# Side-chain changes in a nanobody against a fungal SUMO protein

The nanobody covers the edge of a β-sheet and the neighbouring helix on a fungal SUMO family protein, a surface where hydrophobic side chains lie among lysines and arginines. All structures and binding outcomes here come from computation, and none has been measured.

Target: MSDTENTGGSPPAAEAGPKEEKGTHINVKVSDGTQEVFFKVKRNTKFRRLMEAFAKRQGTSPDTMRFLVDGGRVHADQTPEDLDMDDGDTIEAHRAQIGGCL

Starting nanobody: EVQLVESGGGLVQPGGSLRLSCTASGMIYPIYSMGWYRQAPGNQRELAATISSGGTTNYADSVKGRFTISRDKNTVYLQMNSLKPEDTAVYYCHLLLEYSPDIFLQYWGQGTQVTVSS

Folding the sequences together gives this model.
Amino acid sequence: MSDTENTGGSPPAAEAGPKEEKGTHINVKVSDGTQEVFFKVKRNTKFRRLMEAFAKRQGTSPDTMRFLVDGGRVHADQTPEDLDMDDGDTIEAHRAQIGGCL
Amino acid sequence: EVQLVESGGGLVQPGGSLRLSCTASGMIYPIYSMGWYRQAPGNQRELAATISSGGTTNYADSVKGRFTISRDKNTVYLQMNSLKPEDTAVYYCHLLLEYSPDIFLQYWGQGTQVTVSS
Repeated sequence: MSDTENTGGSPPAAEAGPKEEKGTHINVKVSDGTQEVFFKVKRNTKFRRLMEAFAKRQGTSPDTMRFLVDGGRVHADQTPEDLDMDDGDTIEAHRAQIGGCL
Repeated sequence: EVQLVESGGGLVQPGGSLRLSCTASGMIYPIYSMGWYRQAPGNQRELAATISSGGTTNYADSVKGRFTISRDKNTVYLQMNSLKPEDTAVYYCHLLLEYSPDIFLQYWGQGTQVTVSS
């Protein structure tokens, strides 16, 4: 991992956790702007499961959130491999309603 | 609501020993592995040692033979012997929980300073 990344998210040069099949797992940060959850996921894992894991931690349903990578919407049936994601990439999570108005 | 509580850091002379501990609480998923990473000033955070739920250990080459990782339930220990000035760093407890075979949750401790100075 080249390592100009700095802010608390990505593991540095040494690998953490499941070390076998290098390149089969990547570190992914999911952030909603106030909370960040750090995942290590297989590149062929459907985002549906990751979205469910994140939403469950936030006490909500994945249906109430939109997920973006590089500004592009992430769909539940896609995988990190489908989006050509790199280790340490961030998924932005947004609630369907911002501001809490009527 | 997962919490990691680290302790055991401090100042020690070269050749000395320290024992770090980290207790995890609040998990609702099984622990996959626990361990320690370290970060010296100006460097990237690097692995020091990990232990899996099955007891498999992994050590960075720079600490093999001097550091021993062990685990008792939700507490991981790092026994650091024959400490060198090069071991000076902030040591972070690391926890992986298995959500599914494909997805792991990562947690980091607040860090504990270890300083080895002559």

Numbering is sequential along each chain, with no antibody scheme applied. The binder's CDR3 runs along target residues Phe38 to Lys42, pairing backbone to backbone. Each variant is built on and compared with the template, the best design so far.

## F104I

Binder Phe104 packs against target Pro18 and Lys40 and shares a backbone hydrogen bond with Lys40. With isoleucine here, the nanobody is expected to be a much weaker binder. No reliable pose emerges, which suggests that hydrophobicity alone cannot replace the flat ring.

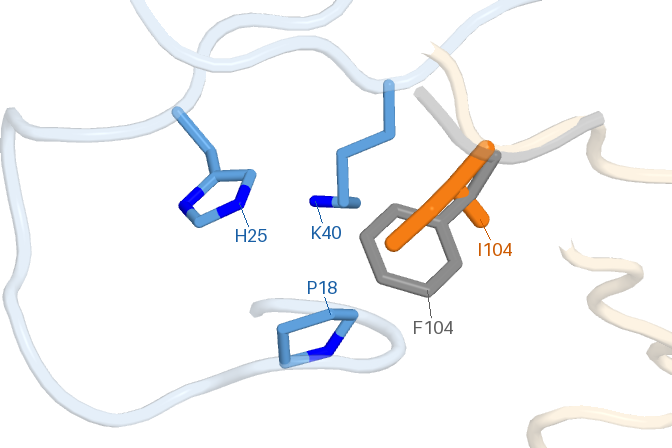
F104I overlaid on the template's pose near target Pro18, His25 and Lys40, with the old side chain gray, the new one orange and the target blue. The close-ups each come from a single predicted structure, whose polar contacts are dashed; the text goes by what most predictions agree on, which may be fewer bonds.

## F104H

Histidine replaces the same ring over target Pro18 and Lys40. The predicted effect is negative. The backbone bond survives, but the side-chain packing disappears, and binder Tyr32 leaves target Pro18 as the pose shifts. A smaller, more polar ring probably covers this patch poorly.

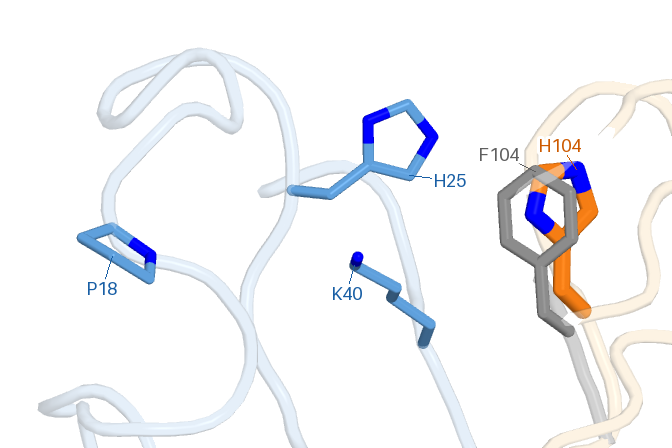
F104H with target Pro18, His25 and Lys40.

## D102V

Binder Asp102 forms a salt bridge and a backbone hydrogen bond with target Lys42, and also touches Thr45. Valine is predicted to destabilize the complex severely, leaving no dependable pose. A branched, nonpolar side chain may be ill suited to these polar surroundings.

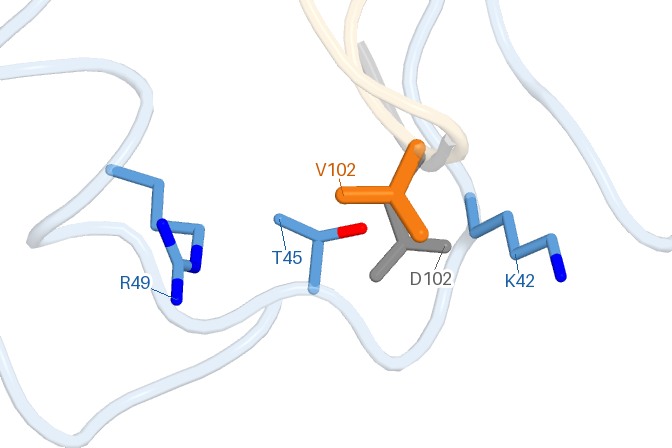
D102V with target Lys42, Thr45 and Arg49.

## Y99R

Binder Tyr99, which rests on Ala53 of the target helix, becomes arginine. This change is expected to reduce affinity sharply. No credible pose is found, perhaps because the helix, already carrying Arg49, Lys56 and Arg57, repels the added positive charge.

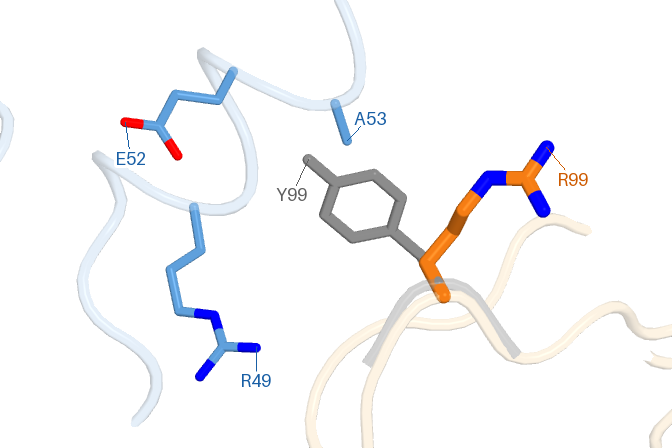
Y99R with target Arg49, Glu52 and Ala53.

## F104S

Serine removes the binder ring that lies against target Pro18 and Lys40. A weaker binder is expected. As with histidine, only the backbone bond remains and binder Tyr32 loses target Pro18. Serine is presumably too short to supply the packing.

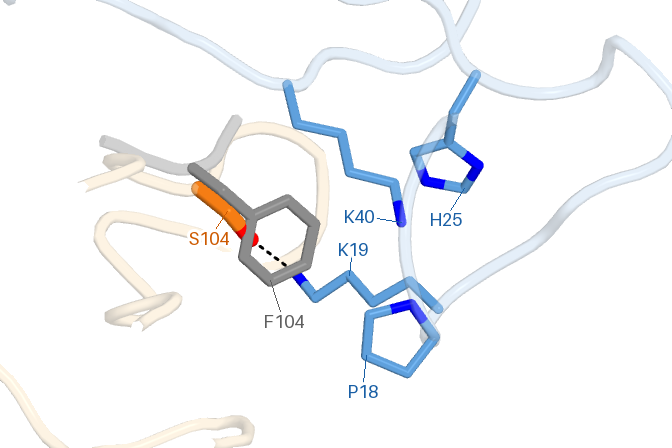
F104S with target Pro18, Lys19, His25 and Lys40.

## Y32K + P101D

Binder Tyr32, in CDR1, packs on target Gly17 and Pro18, while binder Pro101 only grazes target His25 and Lys42. Together, the changes are predicted to stabilize the complex, and this variant becomes the template.

Lys32 has no persistent contact, and Asp101 merely brushes target Lys42 and Arg49. In the shifted pose, binder Asp102 gains a hydrogen bond to target Thr45 but loses its Lys42 salt bridge. Binder Gln106 adds contacts with target Phe39 and Lys40, and Phe104 leaves target Pro18. The benefit may come from reseating the loop, though neither change can be credited alone.

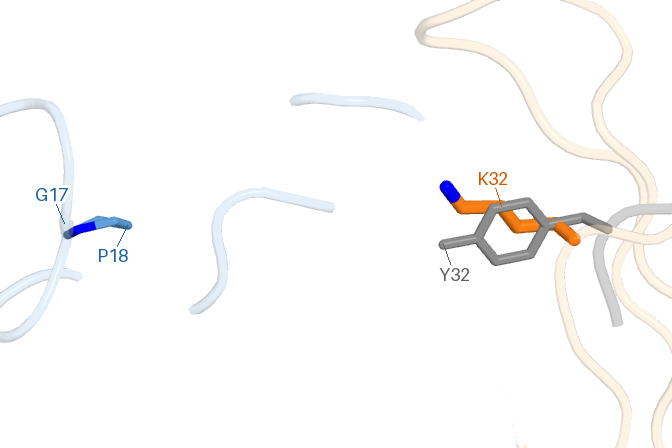
Y32K with target Gly17 and Pro18.

## I103Y

Binder Ile103 sits between strand and helix, touching target Phe39, Val41, Thr45, Arg49 and Leu50. The predicted effect of tyrosine is strongly negative. The model settles on no convincing pose, probably because the pocket cannot hold a large ring with a polar tip.

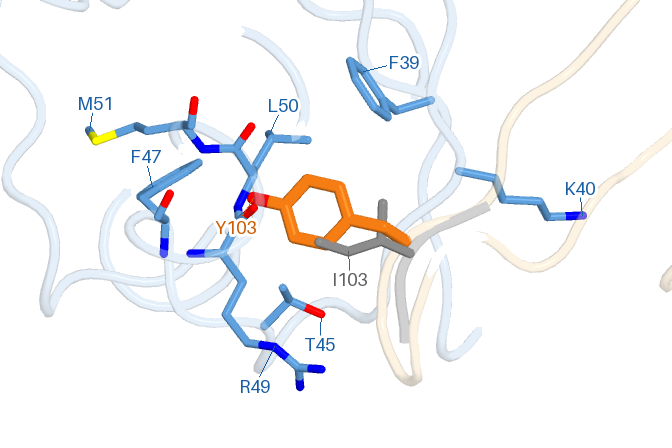
I103Y overlaid on the template's pose, with target Phe39, Thr45, Arg49 and Leu50 among the residues drawn.

## D102Y + F104Q

In the template, binder Asp102 bonds to target Lys42, Thr45 and Arg49, and Phe104 packs on target Lys40. This variant is expected to be a far weaker binder. Tyr102 touches target Thr45 and Arg49 but lacks the backbone bond to Lys42, while Gln104 keeps only its backbone bond. Binder Ser100 also loses its hydrogen bond to target Arg49. Losing the ring at 104 plausibly contributes, but the changes are not separated.

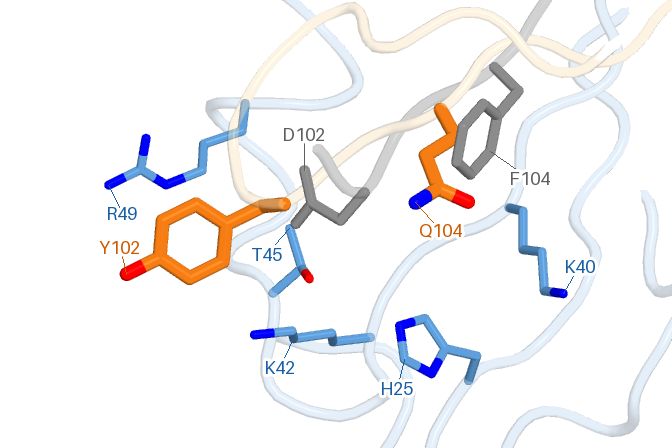
D102Y + F104Q with target His25, Lys40, Lys42, Thr45 and Arg49.

## F104Y

This change adds a hydroxyl to the binder ring lying on target Lys40. The predicted effect is about neutral, and the template stays. Tyr104 retains the packing and backbone bond and also reaches target His25, suggesting that the six-membered ring is what matters.

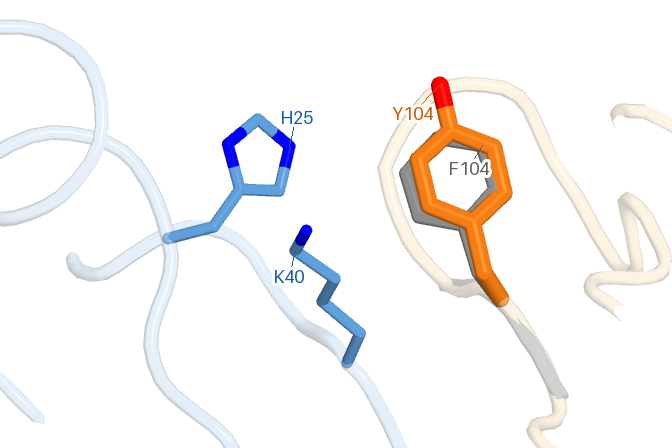
F104Y with target His25 and Lys40.

## I103V + F104Y

Here the tyrosine over target Lys40 is combined with a shortening of binder Ile103, which fills the pocket between strand and helix. Affinity is expected to stay much the same, so neither change is kept. Val103 holds target Phe39 and Val41 but no longer reaches Thr45, Arg49 or Leu50. Binder Asp102 switches its salt bridge from target Arg49 to Lys42. The pocket seems to tolerate a smaller aliphatic residue.

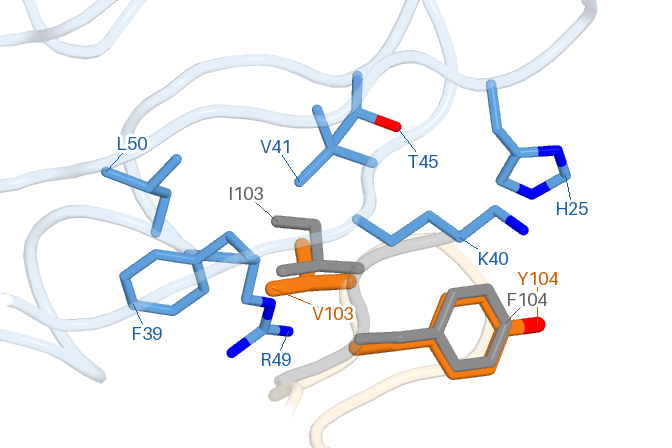
I103V + F104Y near target His25, Phe39, Lys40 and Val41, with the old binder overlaid on the new pose.

## S100P + F104W

Binder Ser100 hydrogen-bonds to target Arg49, and Phe104 lies on target Lys40. The pair of changes is predicted to destabilize the complex. Trp104 packs on target His25 and Lys40, but Pro100 cannot make the serine's bond. Despite some new contacts nearby, binder Asp102 loses its backbone bond to target Lys42 and its side-chain bonds to Thr45 and Arg49. Either proline's rigidity or tryptophan's bulk could displace the loop.

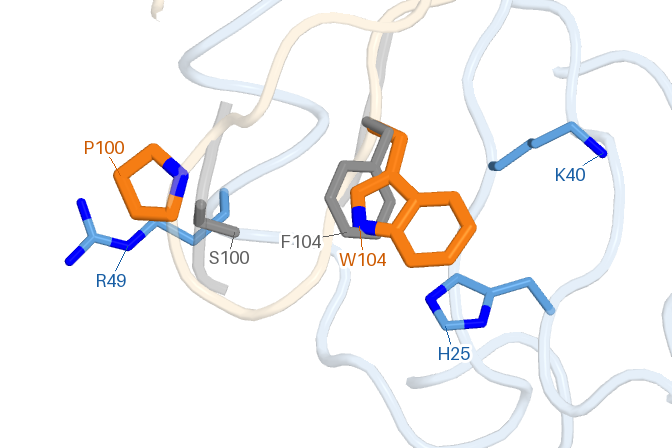
S100P + F104W near target His25, Lys40 and Arg49, with the old binder overlaid on the new pose.

## Y107D

Binder Tyr107 hydrogen-bonds to Arg57 on the target helix. Aspartate is expected to enhance affinity, and the change is carried into the template. Asp107 forms a salt bridge with that arginine, and the opposite charges likely make a better pairing than the neutral hydroxyl does.

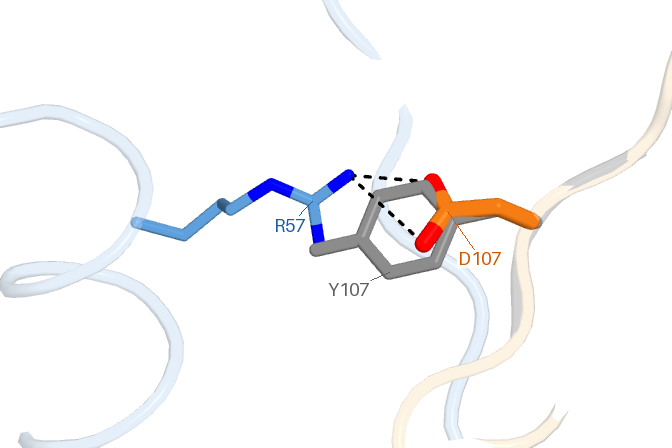
Y107D near target Arg57, with the old binder overlaid on the new pose.

## L105A

Binder Leu105 packs against target Phe39 and Arg57. With alanine, the predicted effect is negative. Ala105 reaches only Phe39, and binder Gln106 loses its bond to that residue's backbone, although binder Ile28 now touches target Lys56. A methyl group probably leaves the groove underfilled.

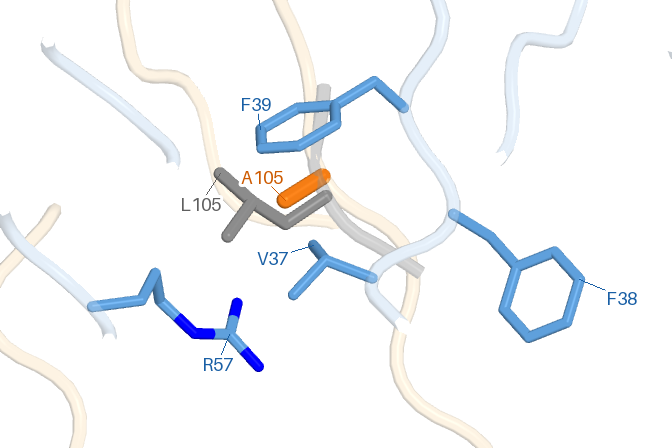
L105A with target Val37, Phe38, Phe39 and Arg57.

## Y29N + Q106L

Binder Tyr29 is only marginally in contact with target Lys56, whereas Gln106 packs on target Phe38 and hydrogen-bonds to Asn27 and the backbones of Phe38 and Phe39. A much weaker binder is expected. Asn29 makes no lasting contact. Leu106 packs along target Phe38 to Lys40 but keeps only the Phe38 backbone bond. The missing amide is the likelier cause, though Y29N may contribute.

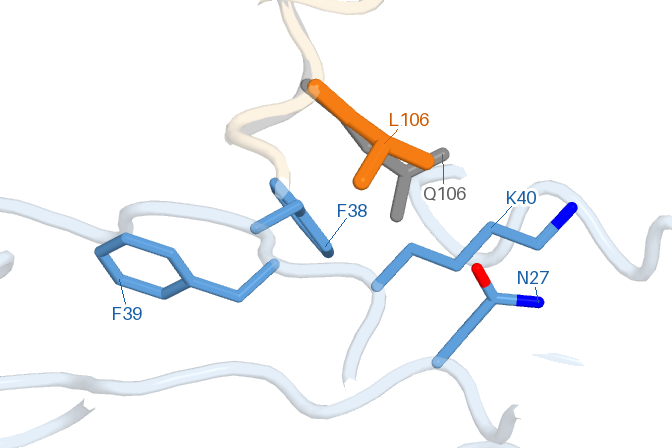
Q106L near target Asn27, Phe38, Phe39 and Lys40, with the old binder overlaid on the new pose.

## D102Y + L105F

Binder Asp102 now makes salt bridges with both target Lys42 and Arg49, and Leu105 touches target Phe39 and Arg57. These changes are predicted to stabilize the complex greatly, giving a new template.

Tyr102 gives up the salt bridges but keeps the backbone bond to target Lys42, packing on Lys42, Asn44 and Thr45. Phe105 spans target Val37, Phe39, Ala53 and Arg57. Binder Tyr99 gains target Lys56 and Ile103 gains target Ala53, while Ser100 loses its bond to target Arg49. Broader packing plausibly outweighs the lost polar contacts, although neither change is tested alone. The contrast with D102Y + F104Q shows that Tyr102 must be judged with its neighbours.

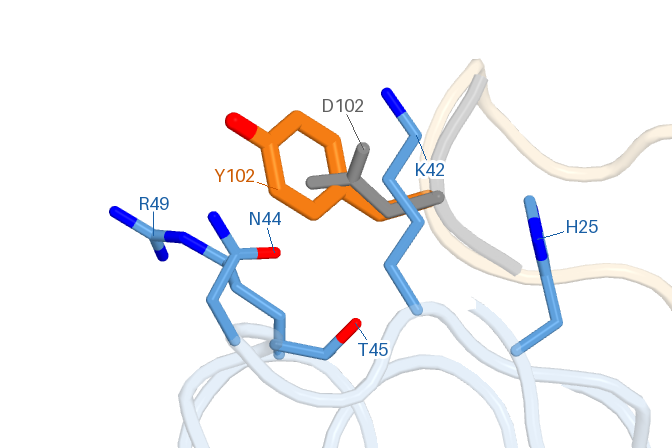
D102Y with target His25, Lys42, Asn44, Thr45 and Arg49.

## Y102S + F105M

Both rings are replaced: binder Tyr102 at target Lys42, Asn44 and Thr45, and Phe105 in the groove. This is expected to reduce affinity. Ser102 loses target Asn44, Met105 loses target Val37, and the added helix contacts of binder Tyr99 and Ile103 disappear. Slimmer side chains probably fill the surface less completely.

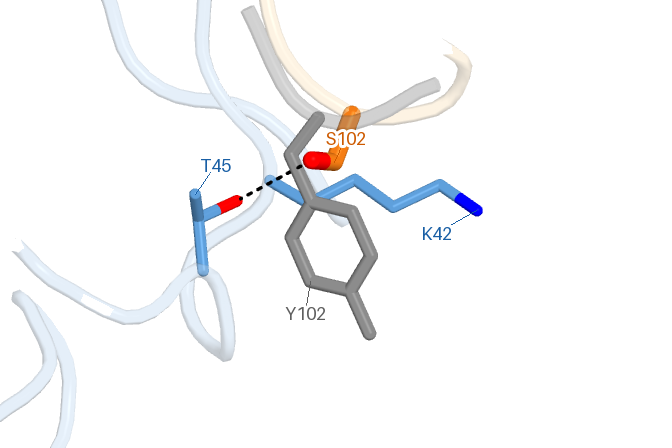
Y102S near target Lys42 and Thr45, with the old binder overlaid on the new pose.

## The resulting design and what the target favors

The best design carries Y32K + P101D + D102Y + L105F + Y107D. It is expected to be a far stronger binder than the starting nanobody, and its interface is modelled with confidence.

Final nanobody: EVQLVESGGGLVQPGGSLRLSCTASGMIYPIKSMGWYRQAPGNQRELAATISSGGTTNYADSVKGRFTISRDKNTVYLQMNSLKPEDTAVYYCHLLLEYSDYIFFQDWGQGTQVTVSS

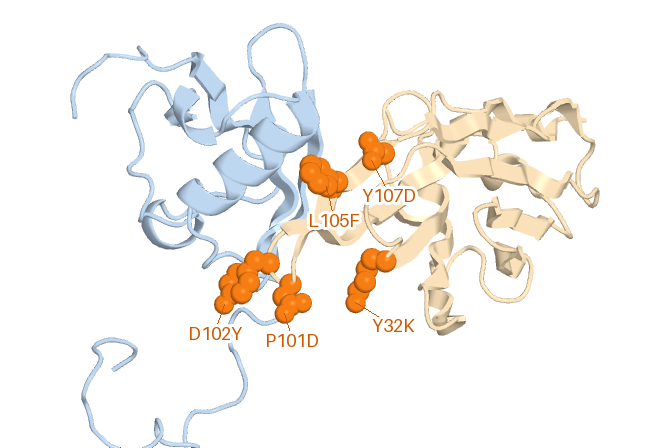
The final complex, with the target pale blue, the binder pale orange and the changed side chains as orange spheres.

The predictions favor a CDR3 whose residues 102, 104 and 106 pair through their backbones with target Lys42, Lys40 and Phe38. Binder position 103 suits isoleucine or valine in the pocket, and 104 suits phenylalanine or tyrosine over target Lys40. Position 105 favors a large hydrophobic side chain between strand and helix, with phenylalanine and Tyr102 the best combination tried. Tyr99 on the helix, Gln106 beside target Asn27 and Asp107 opposite target Arg57 complete the preferred interface.

The predictions argue against arginine at binder position 99, valine at 102, tyrosine at 103, isoleucine or small polar residues at 104, and alanine at 105. Combinations that remove the amide at 106 or break the backbone pairing also fare poorly.